Side-chain changes in a minibinder against a Mesorhizobium insulinase family protein

The target was an insulinase family protein from Mesorhizobium: MRKFKPTFEFTACRINAVSFEPQADGFTTISVTYSRVREPEINWLAEFMEGPSFSSGRLQGLLSAIGLAGELTDANQLIGRYFAIKDGGSKIDDFCTLEYASACLQADRQAFDAAKAYADECAAEEEADAAMEAYLRTGIEAYSRKASRRAD

The starting binder had 90 residues: MSEEEVREIKEEARRALEGRVTVDPEELVRFLERHLPLFEEELSFEEKKKILRKIMREIVKEYPLPPDEQSYILSRFHNIVHKHQIRRKR

Folding the sequences together gives this model.
Amino acid sequence: MRKFKPTFEFTACRINAVSFEPQADGFTTISVTYSRVREPEINWLAEFMEGPSFSSGRLQGLLSAIGLAGELTDANQLIGRYFAIKDGGSKIDDFCTLEYASACLQADRQAFDAAKAYADECAAEEEADAAMEAYLRTGIEAYSRKASRRAD
Amino acid sequence: MSEEEVREIKEEARRALEGRVTVDPEELVRFLERHLPLFEEELSFEEKKKILRKIMREIVKEYPLPPDEQSYILSRFHNIVHKHQIRRKR
């Protein structure tokens, strides 16, 4: 039996701390310290190296996931916000809202349940067909033996 | 983290990437995952960030990476080291 496995393994997270560290080359290192909601005492890191426009795809993915409406100008815009992450946050779509992650999981569960129900129905139909065919074959064999004895 | 350990990581990165036309960020992550035991000491969150940034600067000297990939790989390195330190405490 195939076990349920979600298409995306998103983890719900909360941002605990953010630092902006300007670099000599004009880039800014943005360090986002976050925790998984179920393990709030354990810190994880998401780091971004940004040009003046703060426009990298990975950063824009995180900003979209927390629902930031304007430009990122202050660490307090991020602290305390929630997001979902997968695959270590390597790409823009590895960050999403908690609502989207929940919807993805729900859709996967519904698809899995439907596929299992269909597979169970097919297996039951195959068993019923095989049982009926065996029943009929037994009856045909018994009839044929009786018919053969009479013809004798 | 010692200078000898940094040198060994740089040499192993060079060997693992030998013959490649461009540096593959996933190869660098897998390479550093093989060296996770080098970070088994108790380190604060800030100390881990500092050490891993130093390692990335050394790697980039020989294997240039776009800033976006550098920041992703640093996040990955940190989280791998931190995950192993958490397992040690348990």

All structures and binding changes here came from computation on predicted interfaces, and none was measured.

The first mutant was N79Y. On the binder's fourth helix, N79 rested against target W44 and hydrogen-bonded to the backbone of target L45. Carrying N79Y, the design was predicted to bind more weakly than the start, which remained the baseline. Tyrosine still touched W44 but lost the hydrogen bond, and the bonds around binder S71 rearranged. The short amide probably reached this strand's backbone in a way the bulky ring could not.

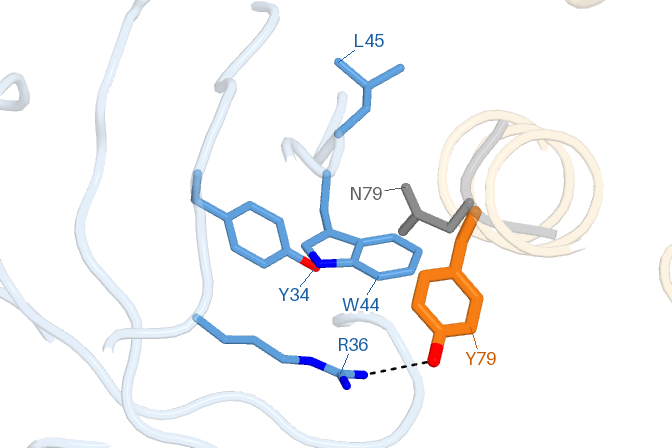
N79Y beside target W44 and L45, with the old side chain gray, the new one orange and target residues blue. These views use one predicted model apiece and draw its polar contacts as dashes; only those that persist from model to model count as bonds in the text.

S71G removed a serine side chain that lay against target F48 and M49 and hydrogen-bonded to target R58 and the E47 backbone. Think of S71G as a predicted upgrade to binding; it became the baseline. Glycine only grazed the target, while binder D68 gained contact with target R58 and binder H82 with target W44. Clearing this spot may have let the helix settle better, outweighing the lost bonds.

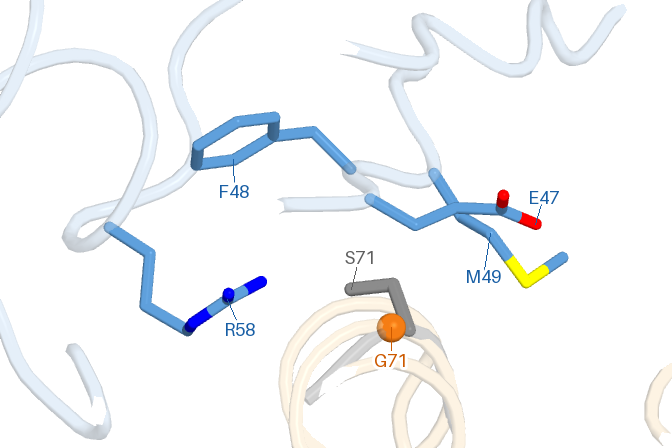
S71G with target E47, F48, M49 and R58.

R53F replaced the third-helix arginine that formed salt bridges with target E21 and E47. Compared with the baseline, this mutant showed a large loss of predicted affinity. It could not be placed reliably on the target, so its contacts were unknown. A likely reason was that phenylalanine offered the acidic side chains neither charge nor hydrogen bonds.

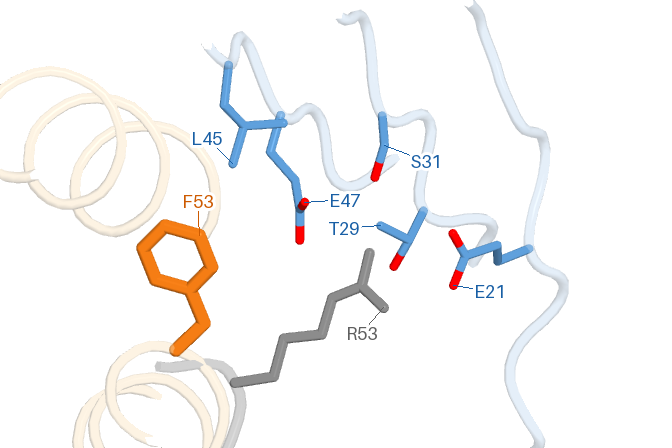
R53F overlaid on the baseline pose, with target E21, S31 and E47.

H82N/R90K changed a histidine that touched target W44 and hydrogen-bonded to the target N43 backbone, plus a terminal arginine with no lasting target contact. In this mutant, the modelled hold on the target was much stronger, and both mutations joined S71G in the baseline. N82 kept the histidine's contacts, K90 stayed unengaged, and binder R76 now met target G88. The compact amide may have made the same bond with less crowding, but neither mutation was tested alone.

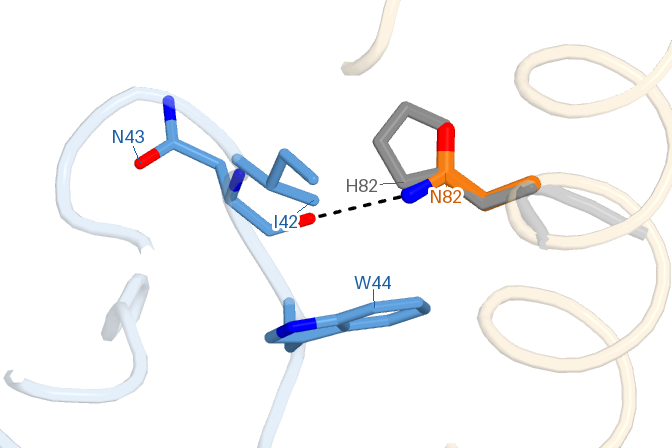
H82N with target I42, N43 and W44.

P67W/L74R altered a proline seated against target F27 and M49 and a leucine lying against target E47. With both in place, the binder was expected to bind far more loosely than the baseline. No dependable bound arrangement emerged. Either larger side chain could have crowded the fourth helix off the target's strands.

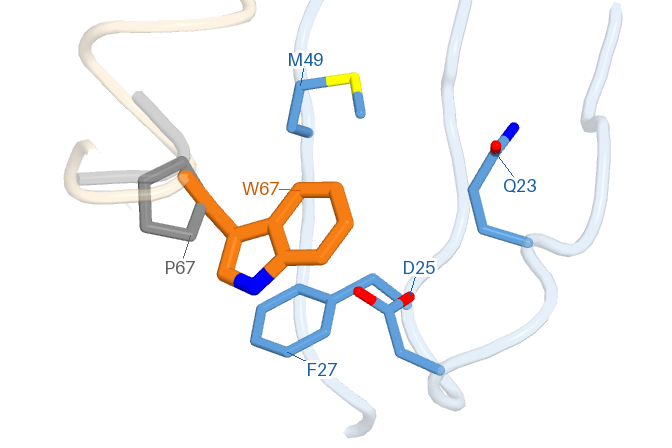
P67W with target Q23, D25, F27 and M49.

F45Y/R76M changed binder F45, nestled among target T33, N43, W44 and L45, and binder R76, which leaned on target G88. Predicted binding came out about level with the baseline, so neither was kept. Tyrosine stayed in the same site and hydrogen-bonded to T33 and the W44 backbone, methionine still covered G88, and binder N82 lost contact with W44. Both replacements may have preserved the shapes that mattered, though opposing effects could also have cancelled.

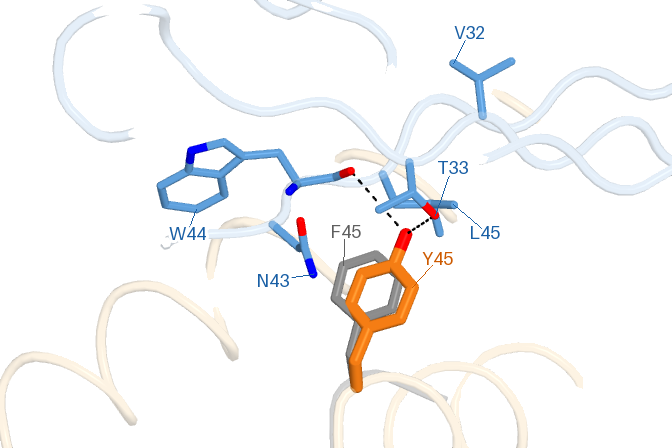
F45Y with target T33, N43, W44 and L45.

P67L/H78I replaced the proline beside target F27 and M49 and a histidine resting on target L45. Carrying this pair, the binder was predicted to be weaker than the baseline. Both new residues kept those partners, while binder S75 gained a hydrogen bond to target R58 and binder N82 slipped off target W44. These contacts did not clearly explain the loss.

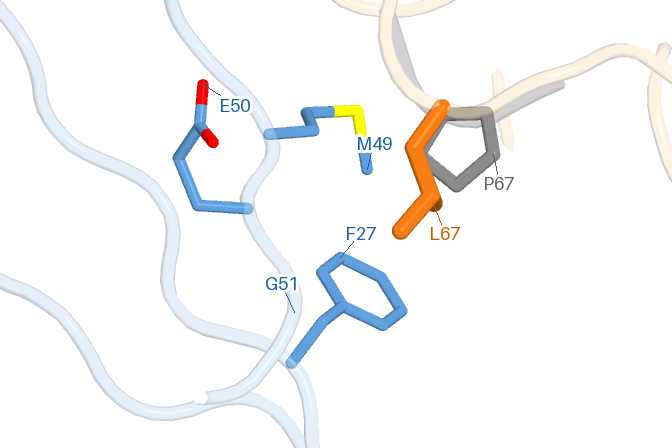
P67L with target F27, M49, E50 and G51.

F45I/K83E swapped out the ring contacting target T33 and N43 through L45, along with a lysine lying against target W44. The pair amounted to a large downgrade in computed binding. I45 made no persistent contact, E83 only brushed W44, and binder R76 left target G88. Isoleucine probably lacked the ring's reach, and glutamate may have suited the electron-rich tryptophan less than lysine did.

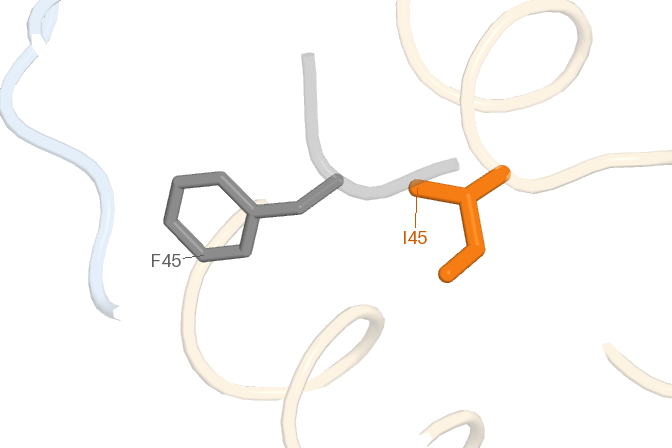
F45I, with the baseline binder overlaid on the mutant's pose.

R20Q/S75N changed a loop arginine touching target S90 and a fourth-helix serine hydrogen-bonded to the backbone of target E47. Against the baseline, the mutant showed a steep drop in predicted affinity. Its position on the target was too uncertain to read contacts from. Serine's short reach suggested a narrow gap that asparagine might have overfilled, although losing the arginine could also have mattered.

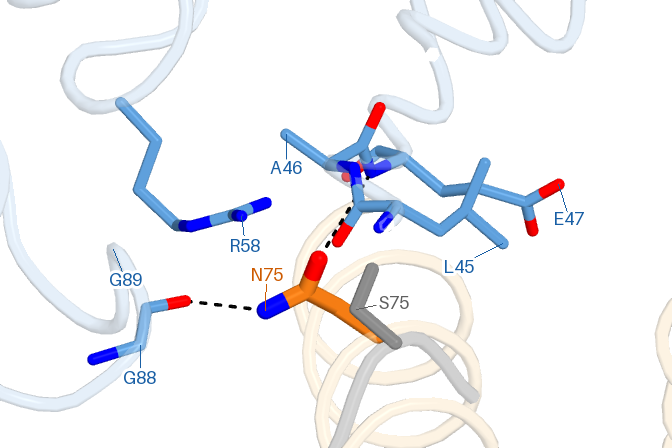
S75N from R20Q/S75N, with target A46, E47, R58 and G88.

R20K/S75N revisited the same contacts with target S90 and E47, this time retaining a positive charge at binder position 20. In this mutant, the predicted grip was much weaker than the baseline's. K20 scarcely reached S90, while N75 kept the E47 bond, touched target A46 and bonded to the target G88 backbone. However, binder Q70 lost target M49 and binder R76 lost G88. Asparagine may have gained its local contacts by displacing the helix, but it was never tested with R20 intact.

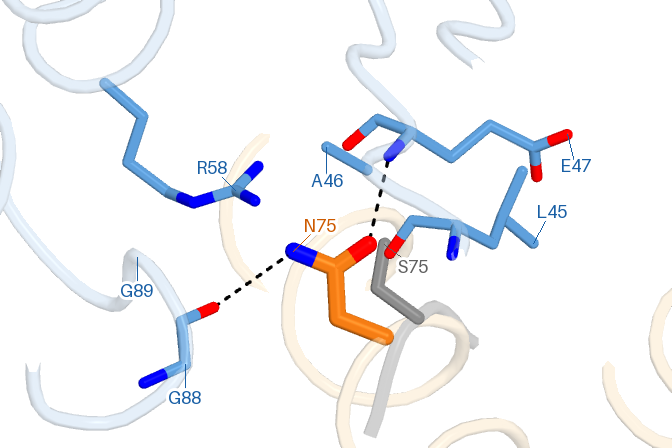
S75N from R20K/S75N, with target A46, E47, R58 and G88.

R53H/N79M replaced the arginine paired with target E21 and E47 and the asparagine that met target W44 and the L45 backbone. With these substitutions, the binder was modelled as binding far more loosely than the baseline. H53 touched and hydrogen-bonded to E47 without either salt bridge. M79 contacted target W44 and G88, binder H78 took over the L45 backbone bond, and binder K83 lost W44. Both positions had suffered when mutated singly, so the missing polar interactions at each plausibly contributed.

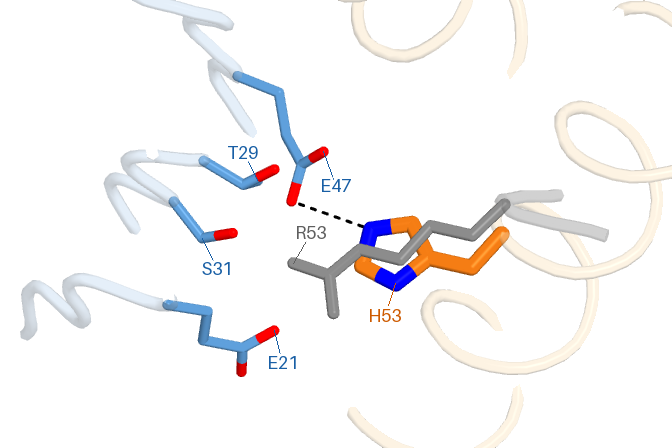
R53H with target E21, T29, S31 and E47.

F45L/N82Q changed the ring among target T33, N43, W44 and L45, and the asparagine that touched W44 and bonded to the N43 backbone. This was a major predicted downgrade from the baseline. The new leucine found no stable contact, Q82 merely skimmed N43, and binder R76 came away from target G88. Leucine may have been a poor substitute for a flat ring, and glutamine's extra carbon may have misplaced the amide.

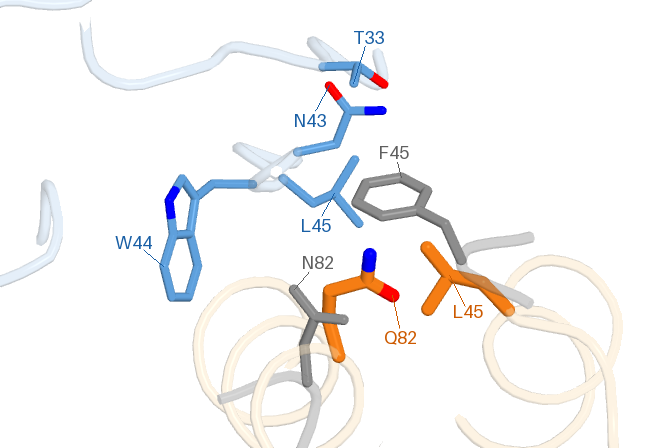
F45L/N82Q with target T33, N43, W44 and L45.

P67A/K83E replaced the proline against target F27 and M49 and the lysine against target W44. Carrying both, the binder was expected to be much weaker than the baseline. The new residues kept those partners, and only binder R76's contact with target G88 disappeared, so the contacts explained little. Losing proline's rigidity or reversing the charge beside W44 might have been responsible.

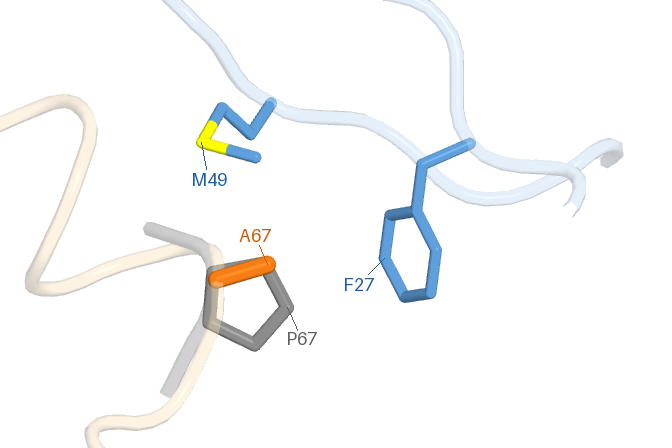
P67A with target F27 and M49.

R76Q shortened the side chain that reached G88 in a target loop. Relative to the baseline, it brought a large loss of computed affinity. Glutamine hardly touched G88, and no other contacts changed. Since methionine had kept this contact in the roughly neutral F45Y/R76M mutant, a long nonpolar stretch of side chain seemed more important than charge.

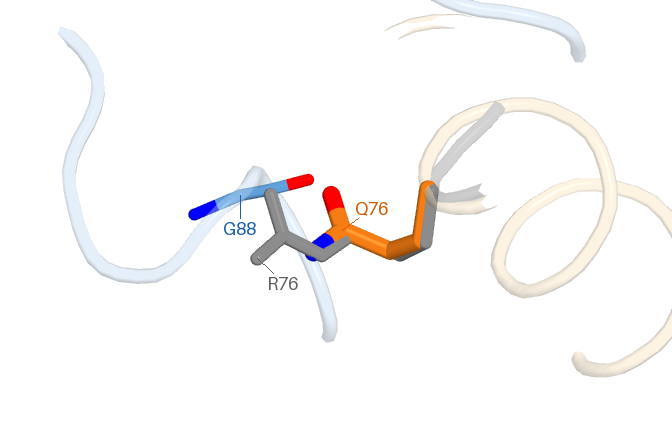
R76Q with target G88.

R53N/L74A trimmed both the arginine bridging target E21 and E47 and the leucine flanking E47. In this mutant, the modelled hold was far weaker than the baseline's. N53 hydrogen-bonded to E47 without the salt bridges, and A74 made only glancing contact. Binder Q70, R76 and N82 also lost their packing against target M49, G88 and W44, respectively. As with histidine, a hydrogen bond apparently could not replace charge pairing, though the smaller alanine may have shared the blame.

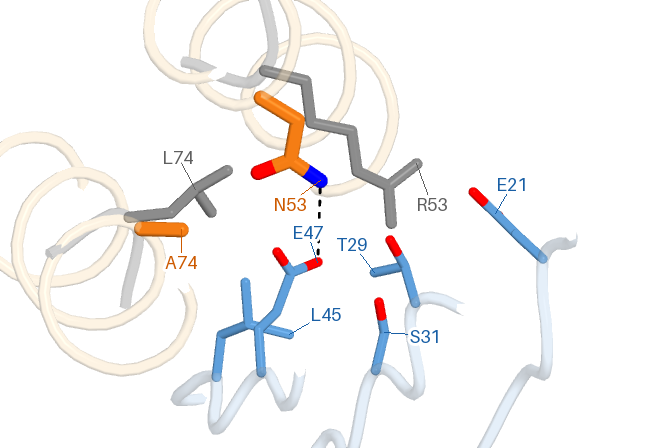
R53N/L74A with target E21, S31, L45 and E47.

The best design overall was S71G/H82N/R90K, with a confidently modelled interface and far better predicted binding than the start: MSEEEVREIKEEARRALEGRVTVDPEELVRFLERHLPLFEEELSFEEKKKILRKIMREIVKEYPLPPDEQGYILSRFHNIVNKHQIRRKK

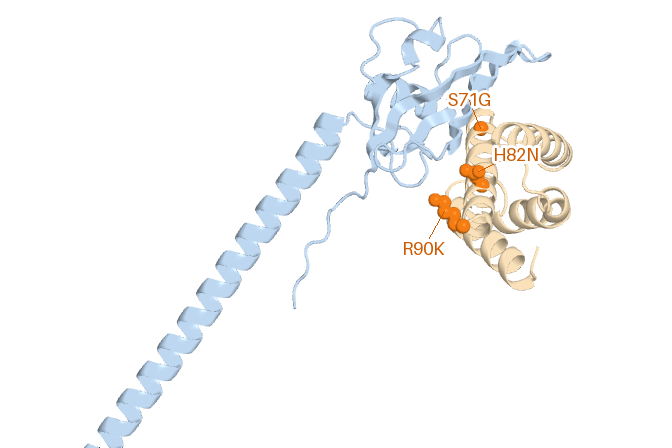
The final complex, with the target pale blue, the binder pale orange and the S71G/H82N/R90K changes as orange spheres.

For this target, the predictions favored a helix lying closely along the strand from target W44 to M49. On the binder, that meant glycine at 71 and short polar side chains at S75, N79 and N82, bonding to the target backbone at E47, L45 and N43. From the neighboring helix, they favored R53 to pair with target E21 and E47, and an aromatic ring at binder position 45, with tyrosine apparently tolerated. Around these, the best design kept P67 against target F27 and M49, K83 against target W44, and a long side chain at 76 reaching target G88.

The predictions argued most directly against phenylalanine at binder position 53, tyrosine at 79 and glutamine at 76. With less certainty, because the mutations came in pairs, they also disfavored aliphatic residues at 45, longer side chains at 75 or 82, glutamate at 83 and replacing P67. Extra hydrogen bonds alone were a poor guide to predicted affinity, which seemed to depend more on a close fit along the whole interface.